Biochemist: The target is a helix-turn-helix domain-containing protein from Lentzea, possibly just one domain of it: MPLSEDNSPFEMARRATRKAEFTRALKQLLKESELSLKQLAEKAGSELPRTTAHNLVTKQFPKREGQLRAFLTGCGVSTEDITRWVKEWQRLLFNEQQADSPDASA

The starting binder is a nanobody: QVQLQESGGGLVQPGGSLRLSCIASGRTFSISPMGWFRQVPGKERTFVSGILVDDDSTYYVNSVKGRFTISRDRAKNTVYLQMNSLKPEDTAVYYCAAHVSDSTGFYWGQGTQVTVSS

The predicted pose of the binder on its target:
């Protein structure tokens, strides 16, 4: 399909304007890596317990840079490309108090 | 531990300019990103502008693009916000924010008041 670059997990992250879109990018990355959450957690080590890995692909923006790096490394992302992902995560840190929480005053 | 101190706020007429400064002190290595948020009483803090330390990429909320410029002095751990063409809706307390490597949130200053009024 000619849409692979527009659909790449990194392009989803780069285009993201909300944290939930970043979560979808990580979910797609895990899907394309063909790893189970168990396999990812085994590759990523103690920084990324299985429940944390699950949360990162379902509902939670990475709280720490180390969690993101462990996820990406476990999925086989190159060191160069990890730096690009971290830049997009840092940009989305600014989108914080109010992200998609309709009930929270923050 | 990181402490942030804002300065440069004040009262200015519409169309005027102010320059905010934020000095980071304490354990300041590996700060990225840094930026500015603002808050009107009774409302949540909202993003104004930010800068990534690694490559100095800058970001702005749409309402300030072309009027505000964020910059930094790496040697002094200081971030600046040049605010030009100020409007009454820019009136707020402005807070400096800094994210320190592998922390779970921003450190915040105590804020500086900016008032744009005739």

With residues numbered sequentially along each chain, how does it sit?

Structural biologist: The structures and outcomes here are computed, so they are plausible but unverified by measurement. The binder's Pro33, Phe37, Phe47, Tyr59 and Phe106 surround target Phe94, in a helix. CDR2 meets target Lys87, while CDR3 reaches target Trp89, Leu93 and the region around Arg64.

Biochemist: The first step is D102L+S103A, in CDR3. Asp102 hydrogen-bonds to target Gly66's backbone; Ser103 grazes target Lys63 and Arg64. Does predicted binding improve or worsen?

Structural biologist: It worsens greatly, leaving no reliable pose. Leucine's side chain cannot make that hydrogen bond, a possible cause, though both residues changed.

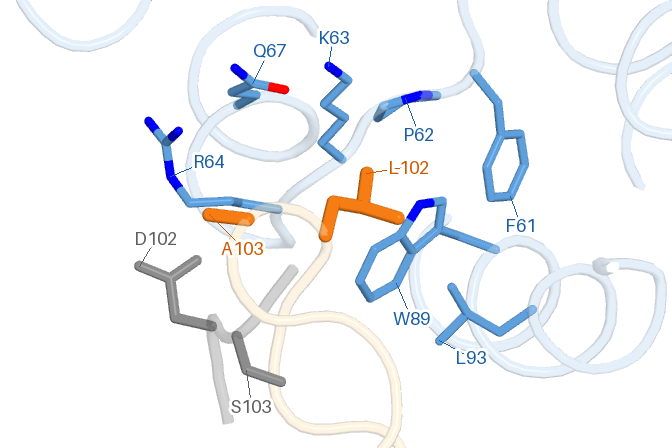
D102L+S103A overlaid on the earlier pose near target Lys63 and Arg64, with old side chains gray, new ones orange and target residues blue. The close-ups each come from a single predicted structure, whose polar contacts are dashed; the discussion ignores those that don't recur across predictions.

Biochemist: In D54Y+F106L, CDR2's Asp54 skims target Gln90, and CDR3's Phe106 rests against target Leu93 and Phe94. Could this cost some grip?

Structural biologist: Yes, the predicted grip loosens sharply. The binder shifts, and Tyr54 meets target Thr83 and Lys87, but Leu106 and Pro33 both lose target Leu93. Leucine may be too small for this hydrophobic patch.

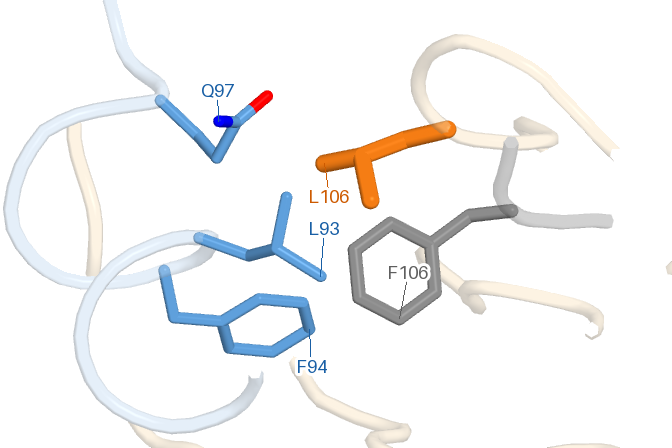
F106L beside target Leu93, Phe94 and Gln97.

Biochemist: CDR1's Met34 brushes target Phe94, and CDR2's Ser57 hydrogen-bonds to target Lys87. Is M34V+S57L predicted to bind more strongly?

Structural biologist: No, more weakly. The pose moves, and Val34 remains peripheral. Leu57 has no hydroxyl for the lysine, which may explain it.

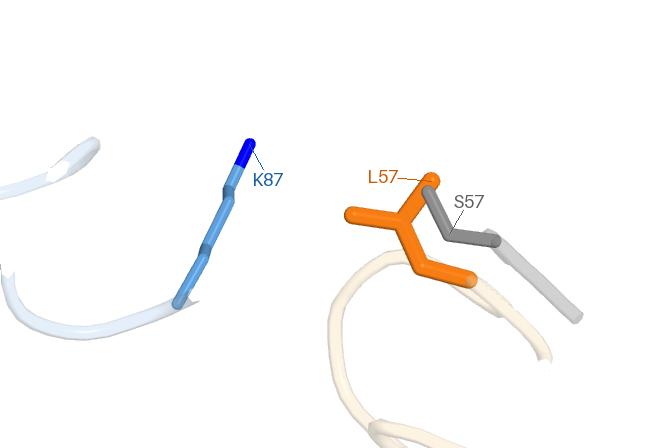
S57L beside target Lys87.

Biochemist: CDR1's Pro33 lies against target Gln90, Leu93 and Phe94, the latter two shared with Phe106. Is the binder improved by P33M+F106Y?

Structural biologist: Apparently not; predicted binding is far worse. Met33 keeps proline's partners, while Tyr106 touches target Phe94 and Gln97 and trades packing on Leu93 for a hydrogen bond to its backbone. Proline's rigidity or that nonpolar packing may be missed.

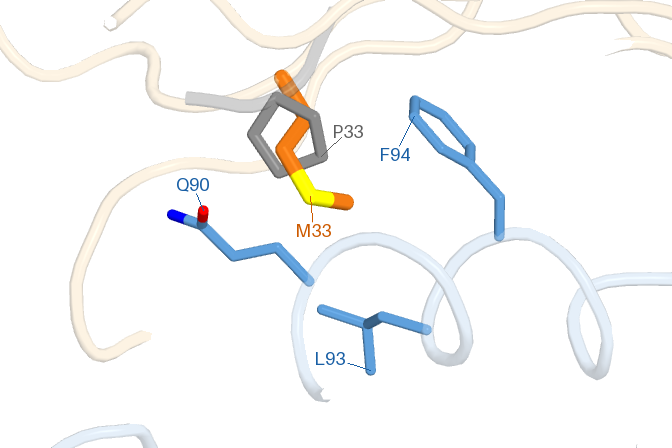
P33M beside target Gln90, Leu93 and Phe94.

Biochemist: Characterise the outcome of D54M+T104E. Asp54 skims target Gln90; CDR3's Thr104 leans on target Arg64.

Structural biologist: Improved predicted binding, making this the reference, the best design so far, on which we build. Met54 and Asp55 now pack against target Lys87. Glu104 lies against target Lys63 and Arg64, forming a salt bridge with the arginine. Both covering lysine's hydrocarbon stem and pairing opposite charges could help.

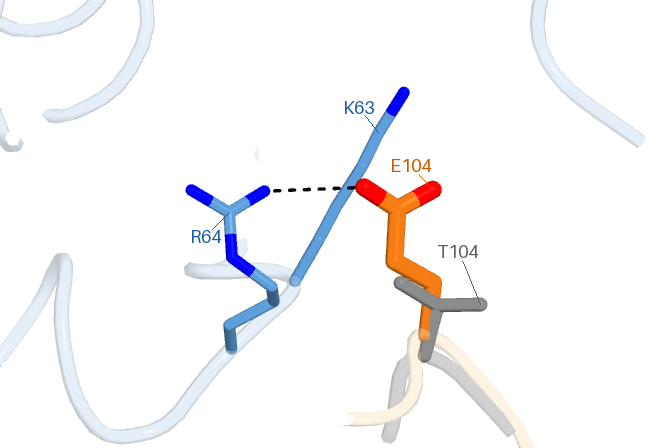
T104E beside target Lys63 and Arg64.

Biochemist: In CDR2, Ser57 bonds to target Lys87 and Tyr59 rests on target Arg91. Does S57D+Y59P help or harm modelled binding?

Structural biologist: It harms it severely, and no dependable pose emerges. Aspartate could in principle suit lysine, so I suspect proline, which removes the aromatic ring and may distort the strand.

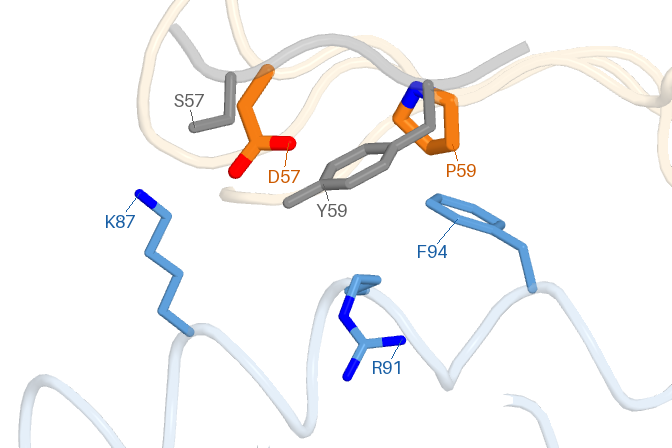
S57D+Y59P near target Lys87, Arg91 and Phe94.

Biochemist: CDR1's Gly35 just reaches target Phe94, and Phe106 covers target Leu93 and Phe94. Could G35W+F106I weaken the hold?

Structural biologist: Yes, the predicted hold is far weaker, without a credible pose. Tryptophan may crowd the space for Phe94, and isoleucine lacks phenylalanine's flat face.

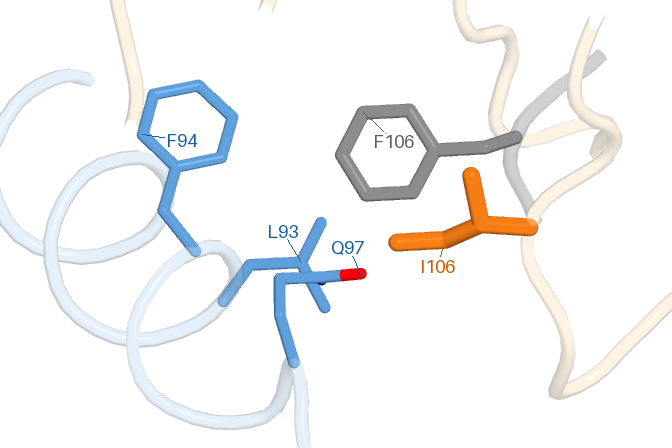
F106I near target Leu93, Phe94 and Gln97.

Biochemist: CDR2's Ile51 has only marginal contact with target Phe94. Is I51L expected to bind more tightly?

Structural biologist: No, it appears comparable, so the reference stands. Leu51 is equally remote, which probably explains it, although Tyr59 regains contact with Phe94.

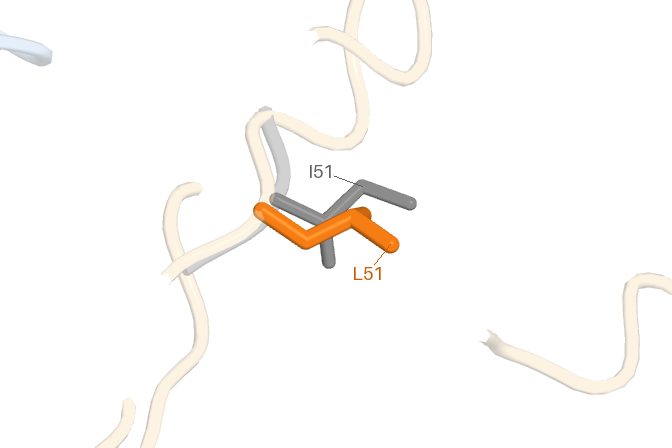
I51L, with no target residue close enough to draw.

Biochemist: CDR1's Ser32 hydrogen-bonds to target Gln90 in the reference. Does S32G make a better binder?

Structural biologist: It appears so in the prediction, and becomes the reference. Gly32 gives up that bond, while Tyr59 settles against target Phe94. Glycine may let the loop relax, but I51L gained the same contact without benefit, so the contacts don't explain this.

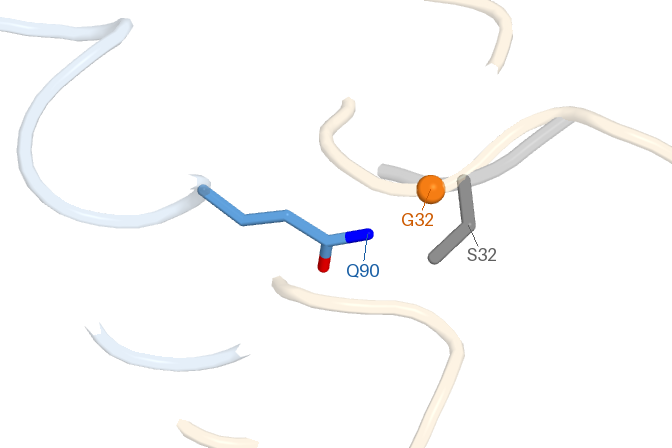
S32G beside target Gln90.

Biochemist: Tyr59 now touches target Arg91 and Phe94, and CDR3's Ser101 grazes target Glu65. How would you characterise Y59E+S101N?

Structural biologist: Impaired binding, as modelled. Glu59 keeps Arg91 but loses Phe94, and Ser57's bond to target Lys87 disappears. Asn101 stays marginal, though Asp102 gains packing on target Arg64. The ring at 59 probably offers more than a negative charge does.

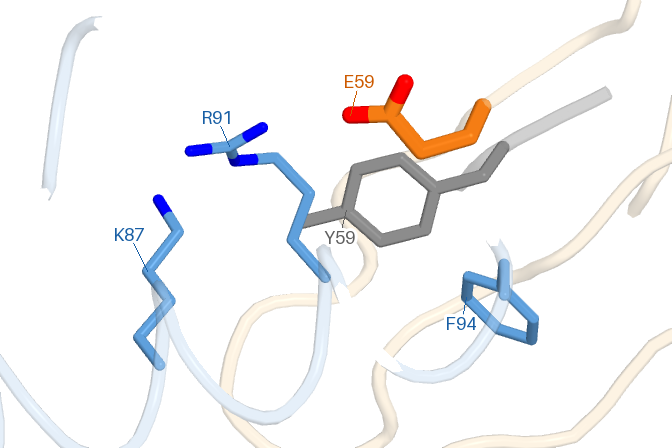
Y59E near target Lys87, Arg91 and Phe94.

Biochemist: Pro33 sits on target Gln90 and Phe94, with Ser101 just short of target Glu65. Does P33Q+S101H raise or lower predicted binding?

Structural biologist: It lowers it. Gln33 hydrogen-bonds to Gln90's backbone and His101 to Glu65, but the binder shifts. Ala97 and His99 gain target Phe94 while Leu52 and Tyr59 lose it, and Asp55 loses packing on target Lys87. The new bonds seemingly cannot repay CDR2's displacement.

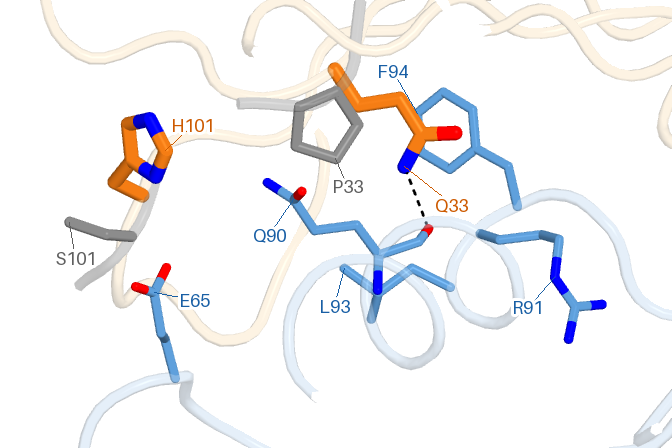
P33Q+S101H near target Glu65, Gln90 and Phe94.

Biochemist: Ser57 bonds to target Lys87, and CDR3's His99 lies against target Trp89 and Leu93. Could S57T+H99W cost any grip?

Structural biologist: No, the predicted grip stays about the same, and we keep the reference. Thr57 retains the bond and adds packing, Trp99 keeps histidine's partners, and framework Phe37 gains target Gln97. Both mutations seem to preserve existing roles.

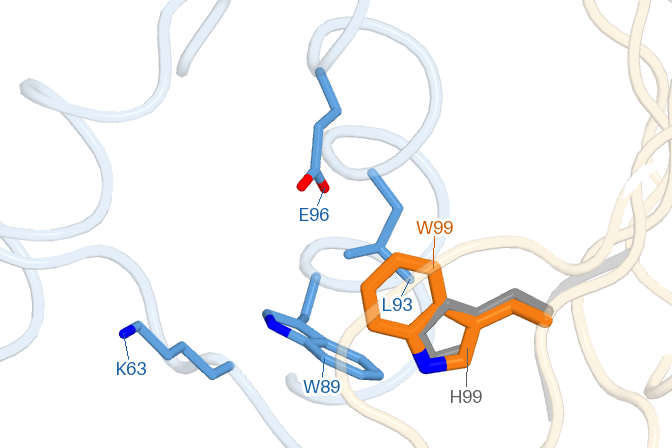
H99W near target Trp89 and Leu93.

Biochemist: Met54 and Ser57 both engage target Lys87. Is M54I+S57T predicted to bind more strongly?

Structural biologist: No, more weakly. Ile54 reaches target Thr83, Val86, Lys87 and Gln90, and Thr57 keeps its bond. But the pose shifts: despite gains elsewhere, Leu52 and Tyr59 leave target Phe94, and Glu104 loses packing on target Arg64. Thr57 was tolerated alongside Trp99, so branched isoleucine is the likelier cause.

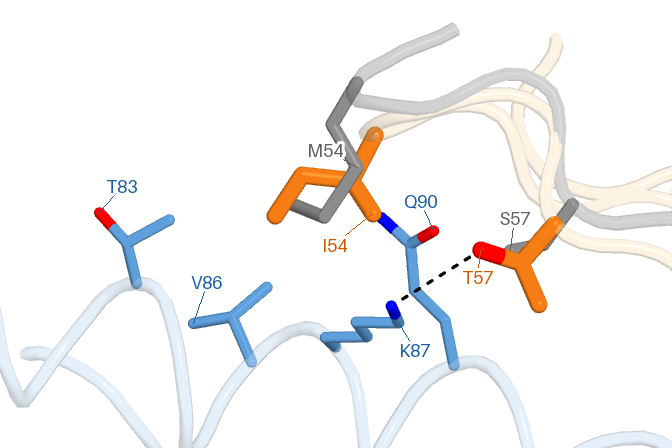
M54I+S57T near target Thr83, Val86, Lys87 and Gln90.

Biochemist: Ser103 lightly brushes target Lys63 and Arg64. Is the binder improved by S103G?

Structural biologist: Apparently not; predicted binding hardly changes, and the reference stays. Gly103 is just as peripheral. That this side chain seems dispensable points toward Asp102 as the important loss in the first step.

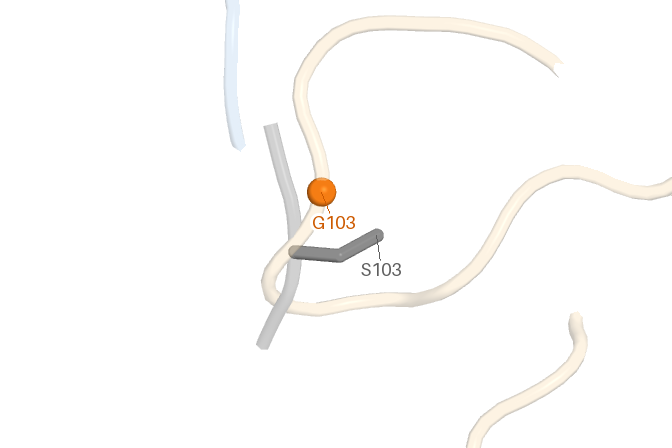
S103G, with no target residue near enough to show.

Biochemist: CDR2's Gly50 sits at the edge of target Phe94. What is the outcome of G50L?

Structural biologist: Greatly impaired predicted binding. Leu50 presses on Phe94 and the binder moves. Framework Phe47 gains target Asn95, but Leu52 and Tyr59 lose Phe94, and Asp55 loses packing on target Lys87. Glycine probably leaves room that the target's ring needs.

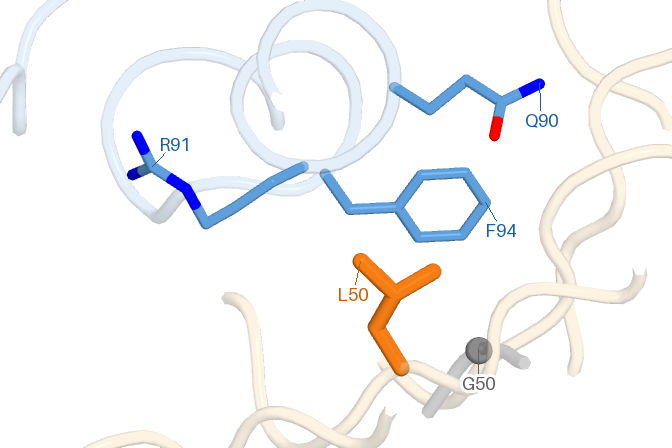
G50L near target Gln90, Arg91 and Phe94.

Biochemist: His99 rests on target Trp89 and Leu93, and Ser101 skims target Glu65. Does H99W+S101Y improve or worsen modelled binding?

Structural biologist: It improves it, giving a new reference. Trp99 keeps the same partners, Tyr101 packs against Glu65, and Asp102 gains packing on target Arg64 and a hydrogen bond to Glu65's backbone. Trp99 brought no gain alongside Thr57, so Tyr101 may be steadying the loop, though it never appears alone.

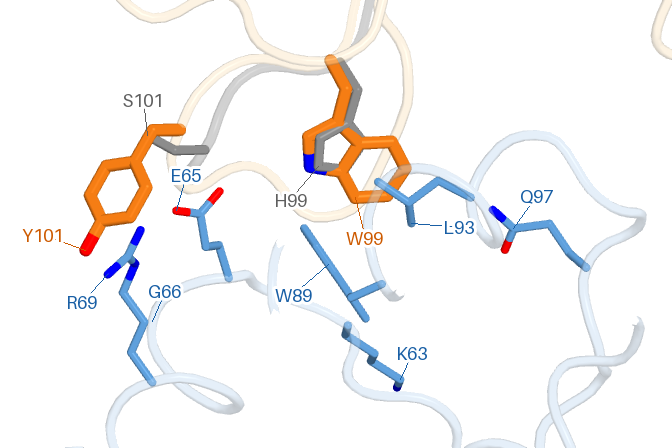
H99W+S101Y near target Glu65, Trp89 and Leu93.

Biochemist: Which design is best overall?

Structural biologist: That one, carrying S32G+D54M+H99W+S101Y+T104E. It is predicted to bind far better than the start, with a confidently modelled interface: QVQLQESGGGLVQPGGSLRLSCIASGRTFSIGPMGWFRQVPGKERTFVSGILVMDDSTYYVNSVKGRFTISRDRAKNTVYLQMNSLKPEDTAVYYCAAWVYDSEGFYWGQGTQVTVSS

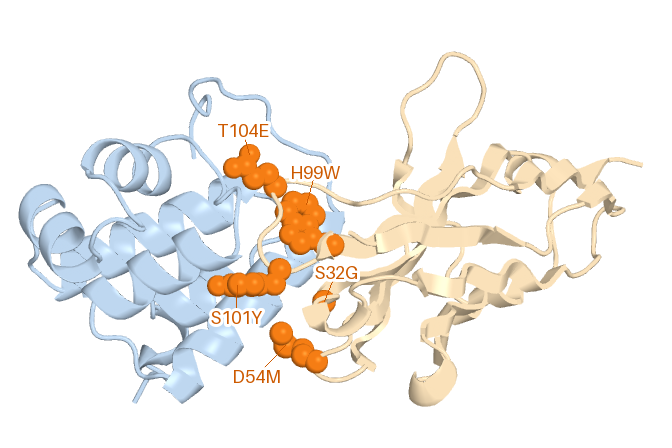
The final complex, with the target pale blue, the binder pale orange and side chains differing from the start as orange spheres.

Biochemist: So what does this target want from a binder?

Structural biologist: The predictions favor a hydrophobic cradle for target Phe94, built from the binder's Pro33, Phe37, Phe47, Leu52, Tyr59 and Phe106, with room left by Gly50 and probably Gly35. Glycine is also preferred to serine at binder position 32.

For target Lys87, they favor flexible Met54, acidic Asp55 and a small hydroxyl side chain at 57. In CDR3, they favor acids at 102 and 104 facing target Arg64, an aromatic ring at 99 against target Trp89 and Leu93, and tyrosine at 101 against target Glu65.

They disfavor bulk at binder position 50 and, less certainly because those mutations came in pairs, replacing Pro33, Tyr59, Asp102 or Phe106. Extra contacts are best avoided when they pull CDR2 away from target Phe94.